Mutations at the interface between a nanobody and a Burkholderiales transcriptional regulator

The target is a transcriptional regulator from Burkholderiales, and the sequence shown may be one domain of it. The binder is a nanobody of 126 residues. Changes in binding are judged by a computational model that scores predicted interfaces; the structures are also computed, and nothing here is measured.

Target sequence: MEARDYVIALLGAGMTQAQIAEKTGMGQPTVSKVYRGEVADVLSRNYRRLQELHAEVVGDQKAPSEAAQA

Starting nanobody sequence: QVQLQESGGGLVMTGGSLRLSCAVSGRISDIDWVAWFRQAPGKEREFVSGMLWSTGITYSADSVKDRFTISRDKTKNTVYLQMNSLKPEDTAVYYCAALADDFIDDSDPGIIYIYWGQGTQVTVSS

Folding the sequences together gives this model.
Amino acid sequence: MEARDYVIALLGAGMTQAQIAEKTGMGQPTVSKVYRGEVADVLSRNYRRLQELHAEVVGDQKAPSEAAQA
Amino acid sequence: QVQLQESGGGLVMTGGSLRLSCAVSGRISDIDWVAWFRQAPGKEREFVSGMLWSTGITYSADSVKDRFTISRDKTKNTVYLQMNSLKPEDTAVYYCAALADDFIDDSDPGIIYIYWGQGTQVTVSS
């Protein structure tokens, strides 16, 4: 999972960029840059905090799947 | 710009199953994320299950992770929520939502609008 994917899922679950920044200790400009794909490298501490927040808010992730036909 | 229409809700007995559908139309290529939310009377809207559109990786809230499965049919531009082993506490209006980079207001270029459907009622009786 890329850091951008975690941010997308947190926003999708209803968090704002400001809330993500507050909960992870990242600056809001950093959250915005991660979302836009403008950050080539995320500090390991920030990546871990992002992963922890993601698990808390959106729960466990699952392997990719396509829709079953009805 | 993106339109969502839910269907498949109804009345079901405890332990039963339902399959919700969300038809997606408009600027579909800009979708980053599609999810289901629900809102019970007197409660705040809560996340149920979501999918990263680029990878197909899915997420579910702990309360439903063993019972509900999000999926999609890309040929029909339709997202599904298969709900099994339904309980009375699952009673709610279920909303389909999309996170898309279909930004209308350029004053804050980092903002993504989440599009919402009208909702479909699910009632689980004992």

In the starting design, all three CDRs and part of the framework touch the target. From CDR1, W33 lies on target residues I8, A9 and G12 and its side chain hydrogen-bonds to the backbone of G12, while D32 hydrogen-bonds to Y35. From CDR2, L52 covers M1, D5 and I8, I57 meets M1 and P64, and Y59 rests on A9, H54, V58 and Q61. From CDR3, L99 contacts I8 and L11, and I112 contacts Y35. Framework residues F37 and F47 sit against A13, and K65 forms a salt bridge with D60. Each mutant below is compared with the template, the best design so far.

1. The mutant carrying L52N in CDR2 and I114V in CDR3 is predicted to bind more weakly, so the template stays. In the template, L52 lies on target residues M1, D5 and I8, and I114 makes slight contact with L11. The model settles on no reliable placement for either new residue. Polar asparagine probably suits the hydrophobic M1 and I8 less well than leucine, though the two mutations are not separated.

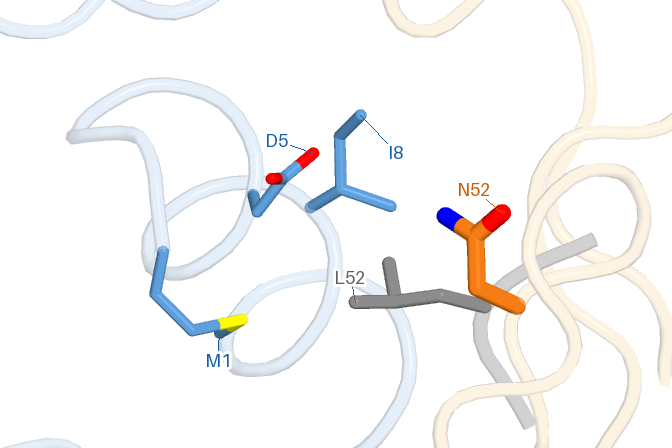
L52N, with the old side chain in gray, the new one in orange and target residues M1, D5 and I8 in blue; the variant is laid onto the earlier design's pose. These views use one predicted model apiece and draw its polar contacts as dashes; the discussion ignores those that don't recur across predictions.

2. The mutations I57V and Y59L, both in CDR2, give a mutant that ranks lower, and the template is kept. I57 contacts the target's M1 and P64; Y59 spans A9, H54, V58 and Q61. Neither replacement has a dependable modelled position. Both side chains become smaller, and Y59 loses its aromatic ring, which may leave this surface less well covered.

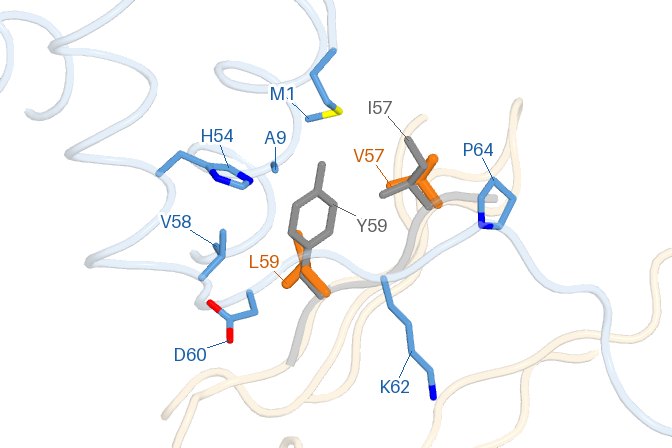
Y59L and I57V laid onto the earlier design's pose, near target residues A9, H54, V58 and P64.

3. Y59R, tested alone, is predicted to bind more weakly than the template, which remains in place. The tyrosine's contacts with A9, H54, V58 and Q61 of the target are replaced by an arginine whose position the model cannot fix. A likely reason is that a charged, non-aromatic chain is a poor substitute beside A9 and V58.

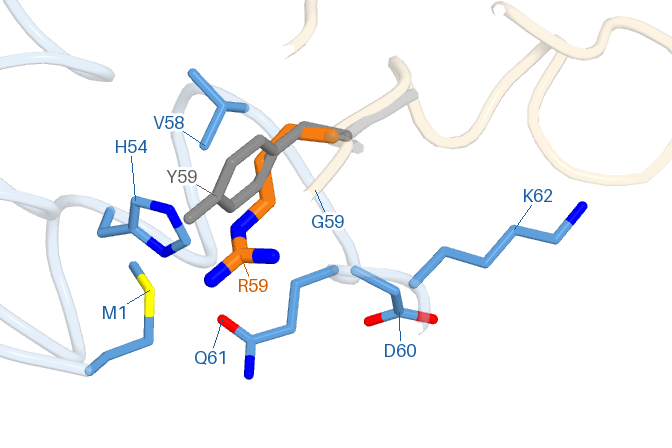
Y59R laid onto the earlier design's pose, with target residues H54, V58, D60 and Q61 among those drawn.

4. Combining I57V with Y59W also yields a mutant that ranks lower, and it is not carried forward. The template's I57 touches target residues M1 and P64, and its Y59 touches A9, H54, V58 and Q61. Tryptophan keeps an aromatic side chain at 59 but is larger than tyrosine, so size may matter here. With both new placements uncertain, the contacts cannot say which mutation is responsible.

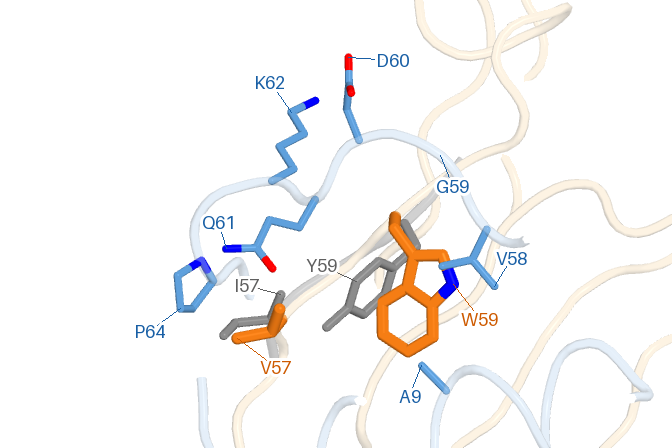
Y59W and I57V laid onto the earlier design's pose, near target residues A9, V58, Q61 and P64.

5. The mutant with S54E and Y59F in CDR2 and I112T in CDR3 is predicted to bind more weakly; the template is unchanged. S54 grazes the target's D5, Y59 covers A9, H54, V58 and Q61, and I112 lies against Y35. None of the three new residues is placed with confidence. Glutamate near the acidic D5 could be repelled, but the loss cannot be assigned to one mutation.

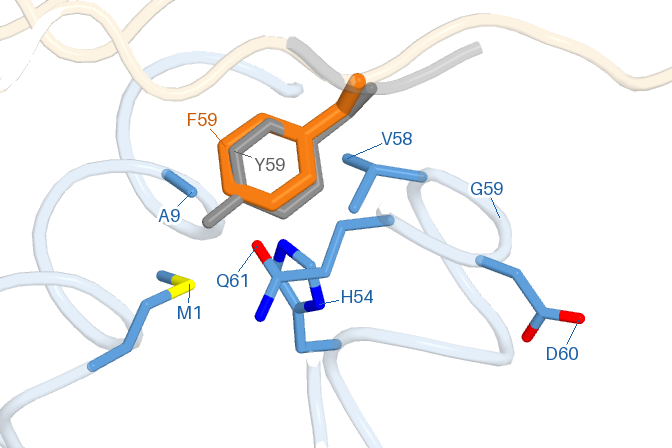
Y59F, shown with target residues A9, H54, V58 and Q61 among those drawn.

6. With W33F in CDR1 and I112P in CDR3, the mutant ranks higher and becomes the template. F33 still lies on target residues I8, A9 and G12, although the tryptophan's hydrogen bond to the backbone of G12 is gone. P112 keeps Y35 and adds L11, and L99 gains G12. L52 no longer reaches M1, and framework R72 loses its backbone bond with A67. The smaller phenyl ring appears sufficient for this apolar patch, but the two mutations share the result.

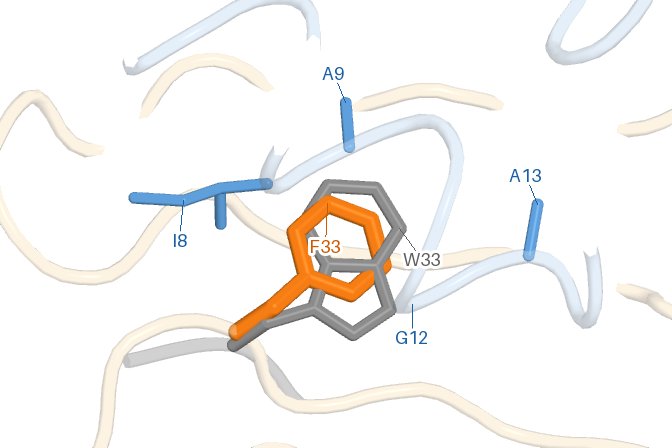
W33F, beside target residues I8, A9, G12 and A13.

7. F33Y in CDR1 together with G56E in CDR2 gives a mutant predicted to bind much more weakly, so the template stands. F33 sits on I8, A9 and G12 of the target, while G56 only brushes P64. The model finds no trustworthy position for either replacement. Tyrosine's added hydroxyl may be unwelcome against the apolar patch, but the new glutamate could equally contribute.

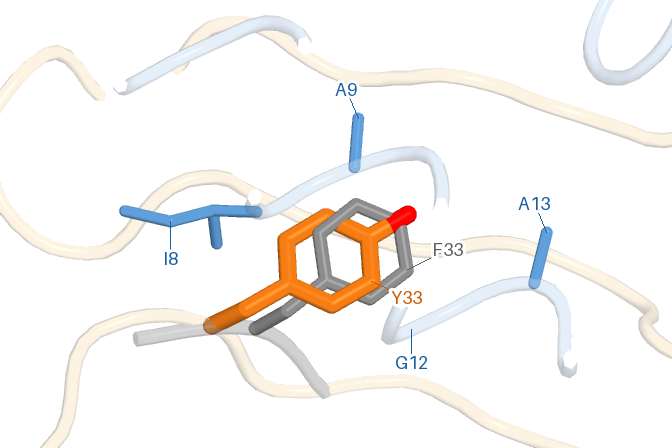
F33Y, beside target residues I8, A9, G12 and A13.

8. D32L in CDR1 leaves the predicted ranking essentially level, and the template is retained. D32 forms a salt bridge with the target's R4, hydrogen-bonds to Y35 and touches I8; L32 keeps only I8. It seems that leucine's hydrophobic character roughly offsets the lost polar contacts.

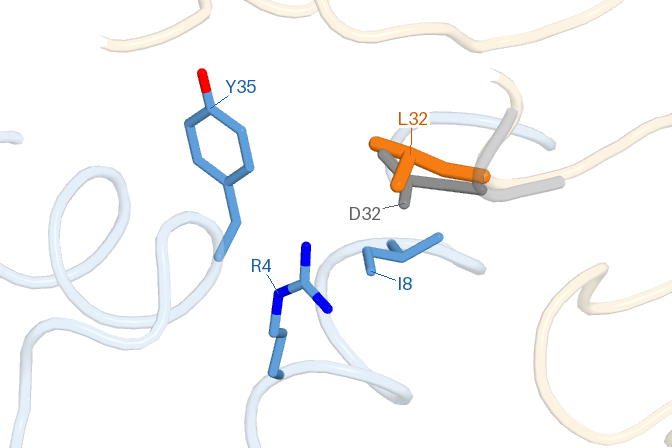
D32L, with target residues R4, I8 and Y35.

9. L99K in CDR3 ranks far lower, and the template does not change. L99 lies among I8, L11 and G12 of the target, whereas the lysine has no settled position. As a single mutation it gives a clear comparison: a positive charge is probably costly in such hydrophobic surroundings.

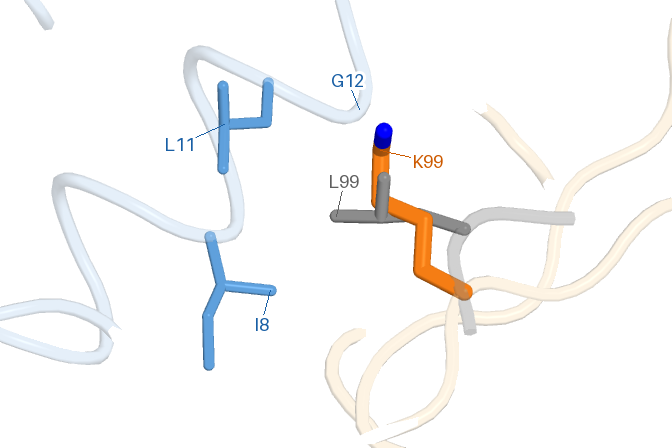
L99K, with target residues I8, L11 and G12.

10. L52R in CDR2, again a single mutation, is predicted to bind much more weakly and is set aside. L52 contacts D5 and I8 of the target; the arginine cannot be placed reliably. The acidic D5 might have been expected to attract it, yet any such gain does not show in the ranking, perhaps because the long charged chain fits poorly beside I8.

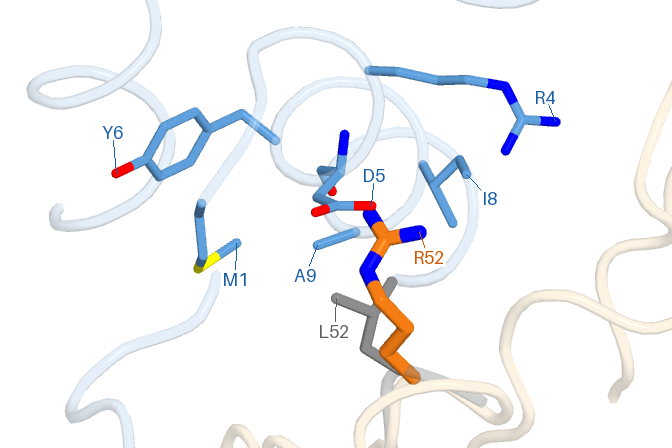
L52R laid onto the earlier design's pose, with target residues M1, D5, I8 and A9 among those drawn.

11. G56V in CDR2 ranks about level with the template, which is kept. G56 has only a marginal contact with the target's P64, while V56 reaches A67 and A68. At the same time L52 loses its contact with D5. The new apolar contacts may simply be balanced by that loss.

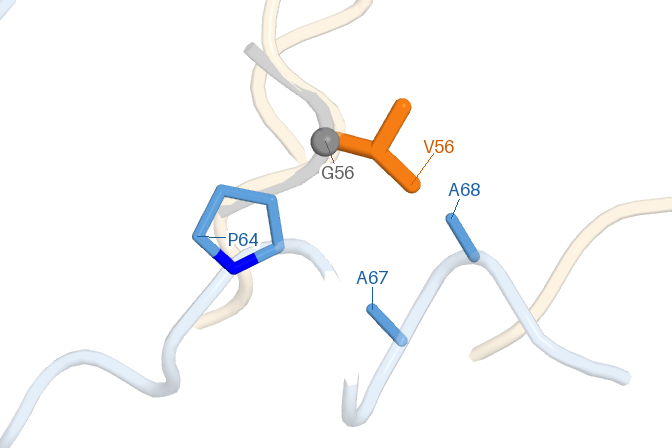
G56V, with target residues P64, A67 and A68.

12. The mutant with I57R in CDR2 and L99V and D101F in CDR3 is predicted to bind much more weakly, leaving the template as it was. I57 touches M1, Q61 and P64 of the target, L99 touches I8, L11 and G12, and D101 lies near Y35. All three replacements lack a firm modelled position. Valine is shorter than leucine and may fill less of the space at 99, but the mutations cannot be judged separately.

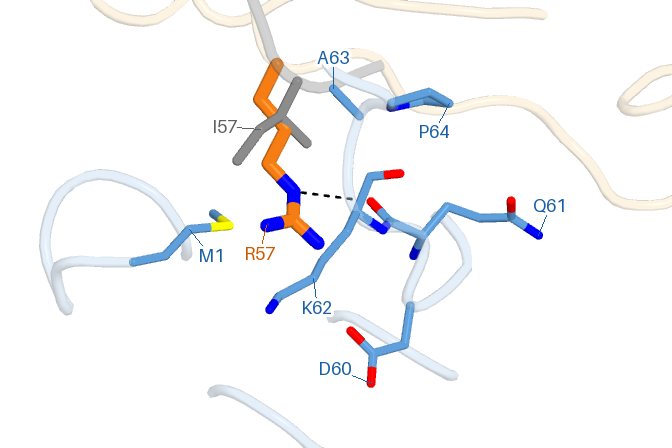
I57R, with target residues M1, Q61, K62 and P64 among those drawn.

13. L52F and T58Y, both in CDR2, give a mutant that ranks higher and is the new template. F52 covers M1, D5, I8 and A9 of the target, where leucine met only D5 and I8. Y58 keeps the backbone-to-backbone hydrogen bond with K62 and adds side-chain contact with it. Y59 gains D60 but gives up A9, and I57 loses M1. The larger aromatic side chains plausibly cover more surface, though their contributions are not separated.

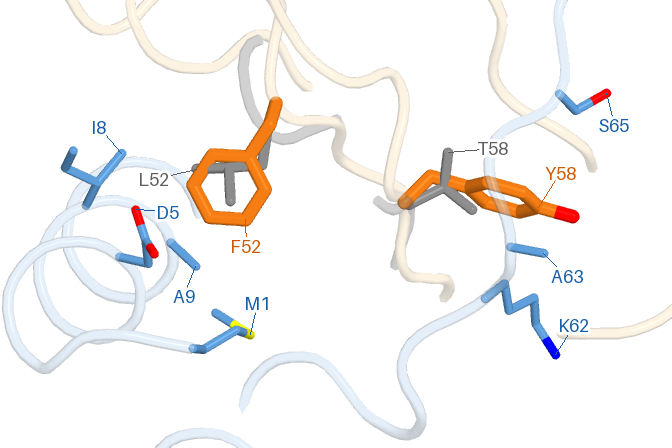
L52F and T58Y, with target residues M1, D5, I8 and K62 among those drawn.

14. With L99F and P109T, both in CDR3, the mutant ranks far lower, and the template is retained. L99 occupies the surface formed by I8, L11 and G12 of the target, and the backbone of P109 hydrogen-bonds to S32. Neither replacement is positioned with confidence. Phenylalanine is hydrophobic too, so hydrophobicity alone may not be enough at 99; its different shape could matter, as could P109T.

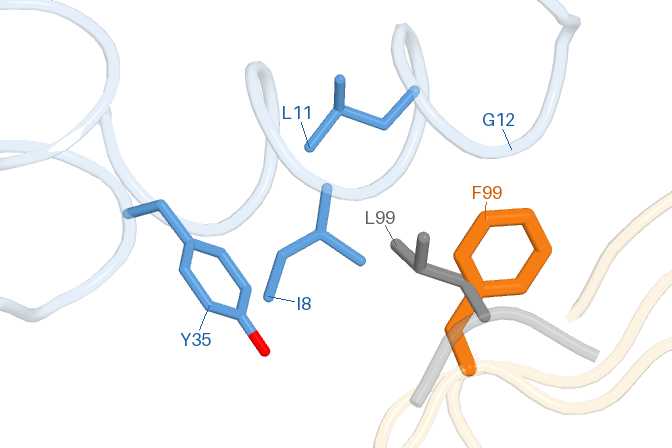
L99F, with target residues I8, L11, G12 and Y35.

15. I114L in CDR3 is predicted to bind more tightly, and it is carried forward into the template. I114 has a faint contact with the target's L11; L114 touches L11, G12 and G14, all lightly. L99 and I104 gain Y35, and the backbone of D105 hydrogen-bonds to Q17, while P112 loses L11, Q17 and Y35. The direct change is small, so the benefit may come largely from this rearrangement of CDR3.

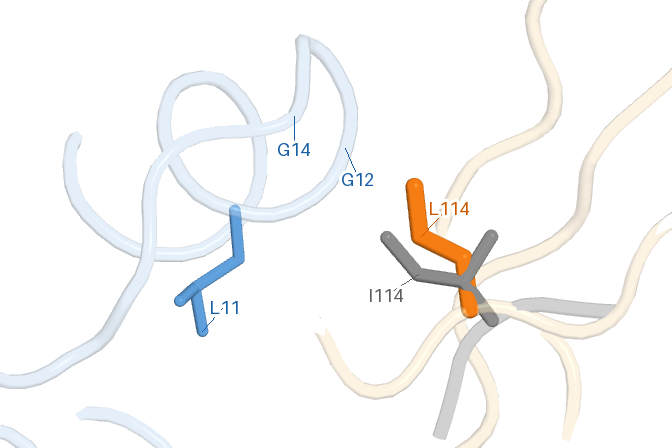
I114L, with target residues L11, G12 and G14.

16. F52W in CDR2 ranks far lower, and F52 stays in the template. The contacts alone do not predict this: W52 keeps M1, D5 and I8 of the target, adds A9, and its side chain hydrogen-bonds to the backbone of D5. Elsewhere, L99 and I104 lose Y35 and F37 loses G14, while P112 regains L11 and Y35. The bulkier side chain may disturb the wider interface.

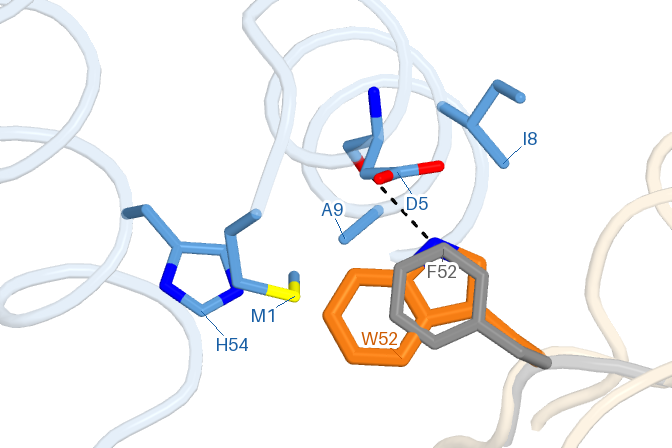
F52W, with target residues M1, D5, I8 and A9 among those drawn.

17. The mutant with D32L in CDR1, T55S in CDR2 and D102E in CDR3 is predicted to bind more tightly and replaces the template. L32 keeps I8 of the target but gives up the aspartate's salt bridge with R4 and its contacts with Y35. S55 loses a marginal touch on P64. The backbone of E102 now hydrogen-bonds to Y35, whereas D101 loses its own backbone bond there. L114 contacts G12 more firmly. D32L alone is neutral in the earlier template, so the gain may depend on the combination or on the changed background.

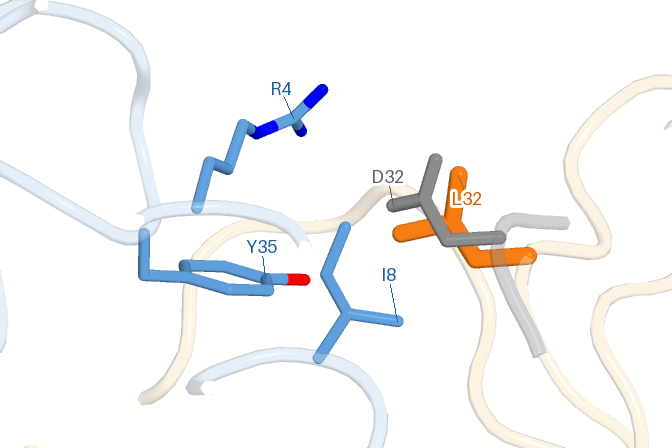
D32L, with target residues R4, I8 and Y35.

18. F52G and Y59W, both in CDR2, give a mutant that ranks far lower, and the template is unchanged. G52 has no lasting contact with the target, whereas F52 covers M1, D5, I8 and A9. W59 touches M1, A9, H54, V58 and Q61 and hydrogen-bonds to H54, though it gives up D60. These contacts evidently do not compensate; the missing side chain at 52 is a plausible reason, but the mutations are not separated.

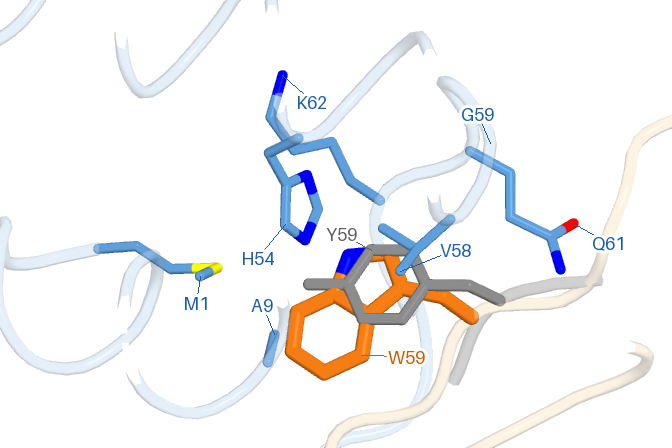
Y59W, with target residues A9, H54, V58 and Q61 among those drawn.

The best design overall is therefore the mutant from paragraph 17, which is predicted to bind far more tightly than the starting design. Confidence in its modelled interface is moderate.

Final nanobody sequence: QVQLQESGGGLVMTGGSLRLSCAVSGRISDILFVAWFRQAPGKEREFVSGMFWSSGIYYSADSVKDRFTISRDKTKNTVYLQMNSLKPEDTAVYYCAALADEFIDDSDPGIPYLYWGQGTQVTVSS

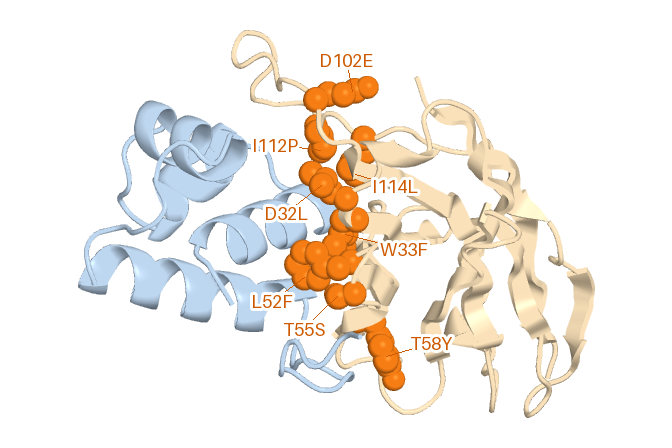
The whole final complex, with the target in pale blue, the binder in pale orange and the side chains that differ from the start as orange spheres.

For this target, the predictions favor a hydrophobic core built on the helical residues I8, A9, L11 and G12. Binder positions 33, 52 and 99 carry much of it. Position 33 favors an aromatic side chain: phenylalanine appears in a better-ranked mutant, and tyrosine in a much worse one, each alongside another mutation. Position 52 favors phenylalanine, although its gain came with T58Y; arginine and tryptophan each fail alone, so both charge and excess bulk are best avoided. Position 99 favors leucine. Lysine is clearly unfavorable there, while valine and phenylalanine were tried only in combinations.

Around this core, Y59 is the best-supported choice against H54, V58 and Q61. Arginine ranks lower alone, and leucine, phenylalanine and tryptophan appear only in lower-ranked combinations. Leucine at 114 is favored on its own, despite its light contacts. Position 32 tolerates leucine, so its salt bridge to R4 seems dispensable; in the final model D101 forms one with R4 instead. The backbones of A100 and E102 hydrogen-bond to Y35, so the predictions also favor preserving the shape of CDR3. More broadly, added contacts do not guarantee a better predicted ranking, as F52W shows.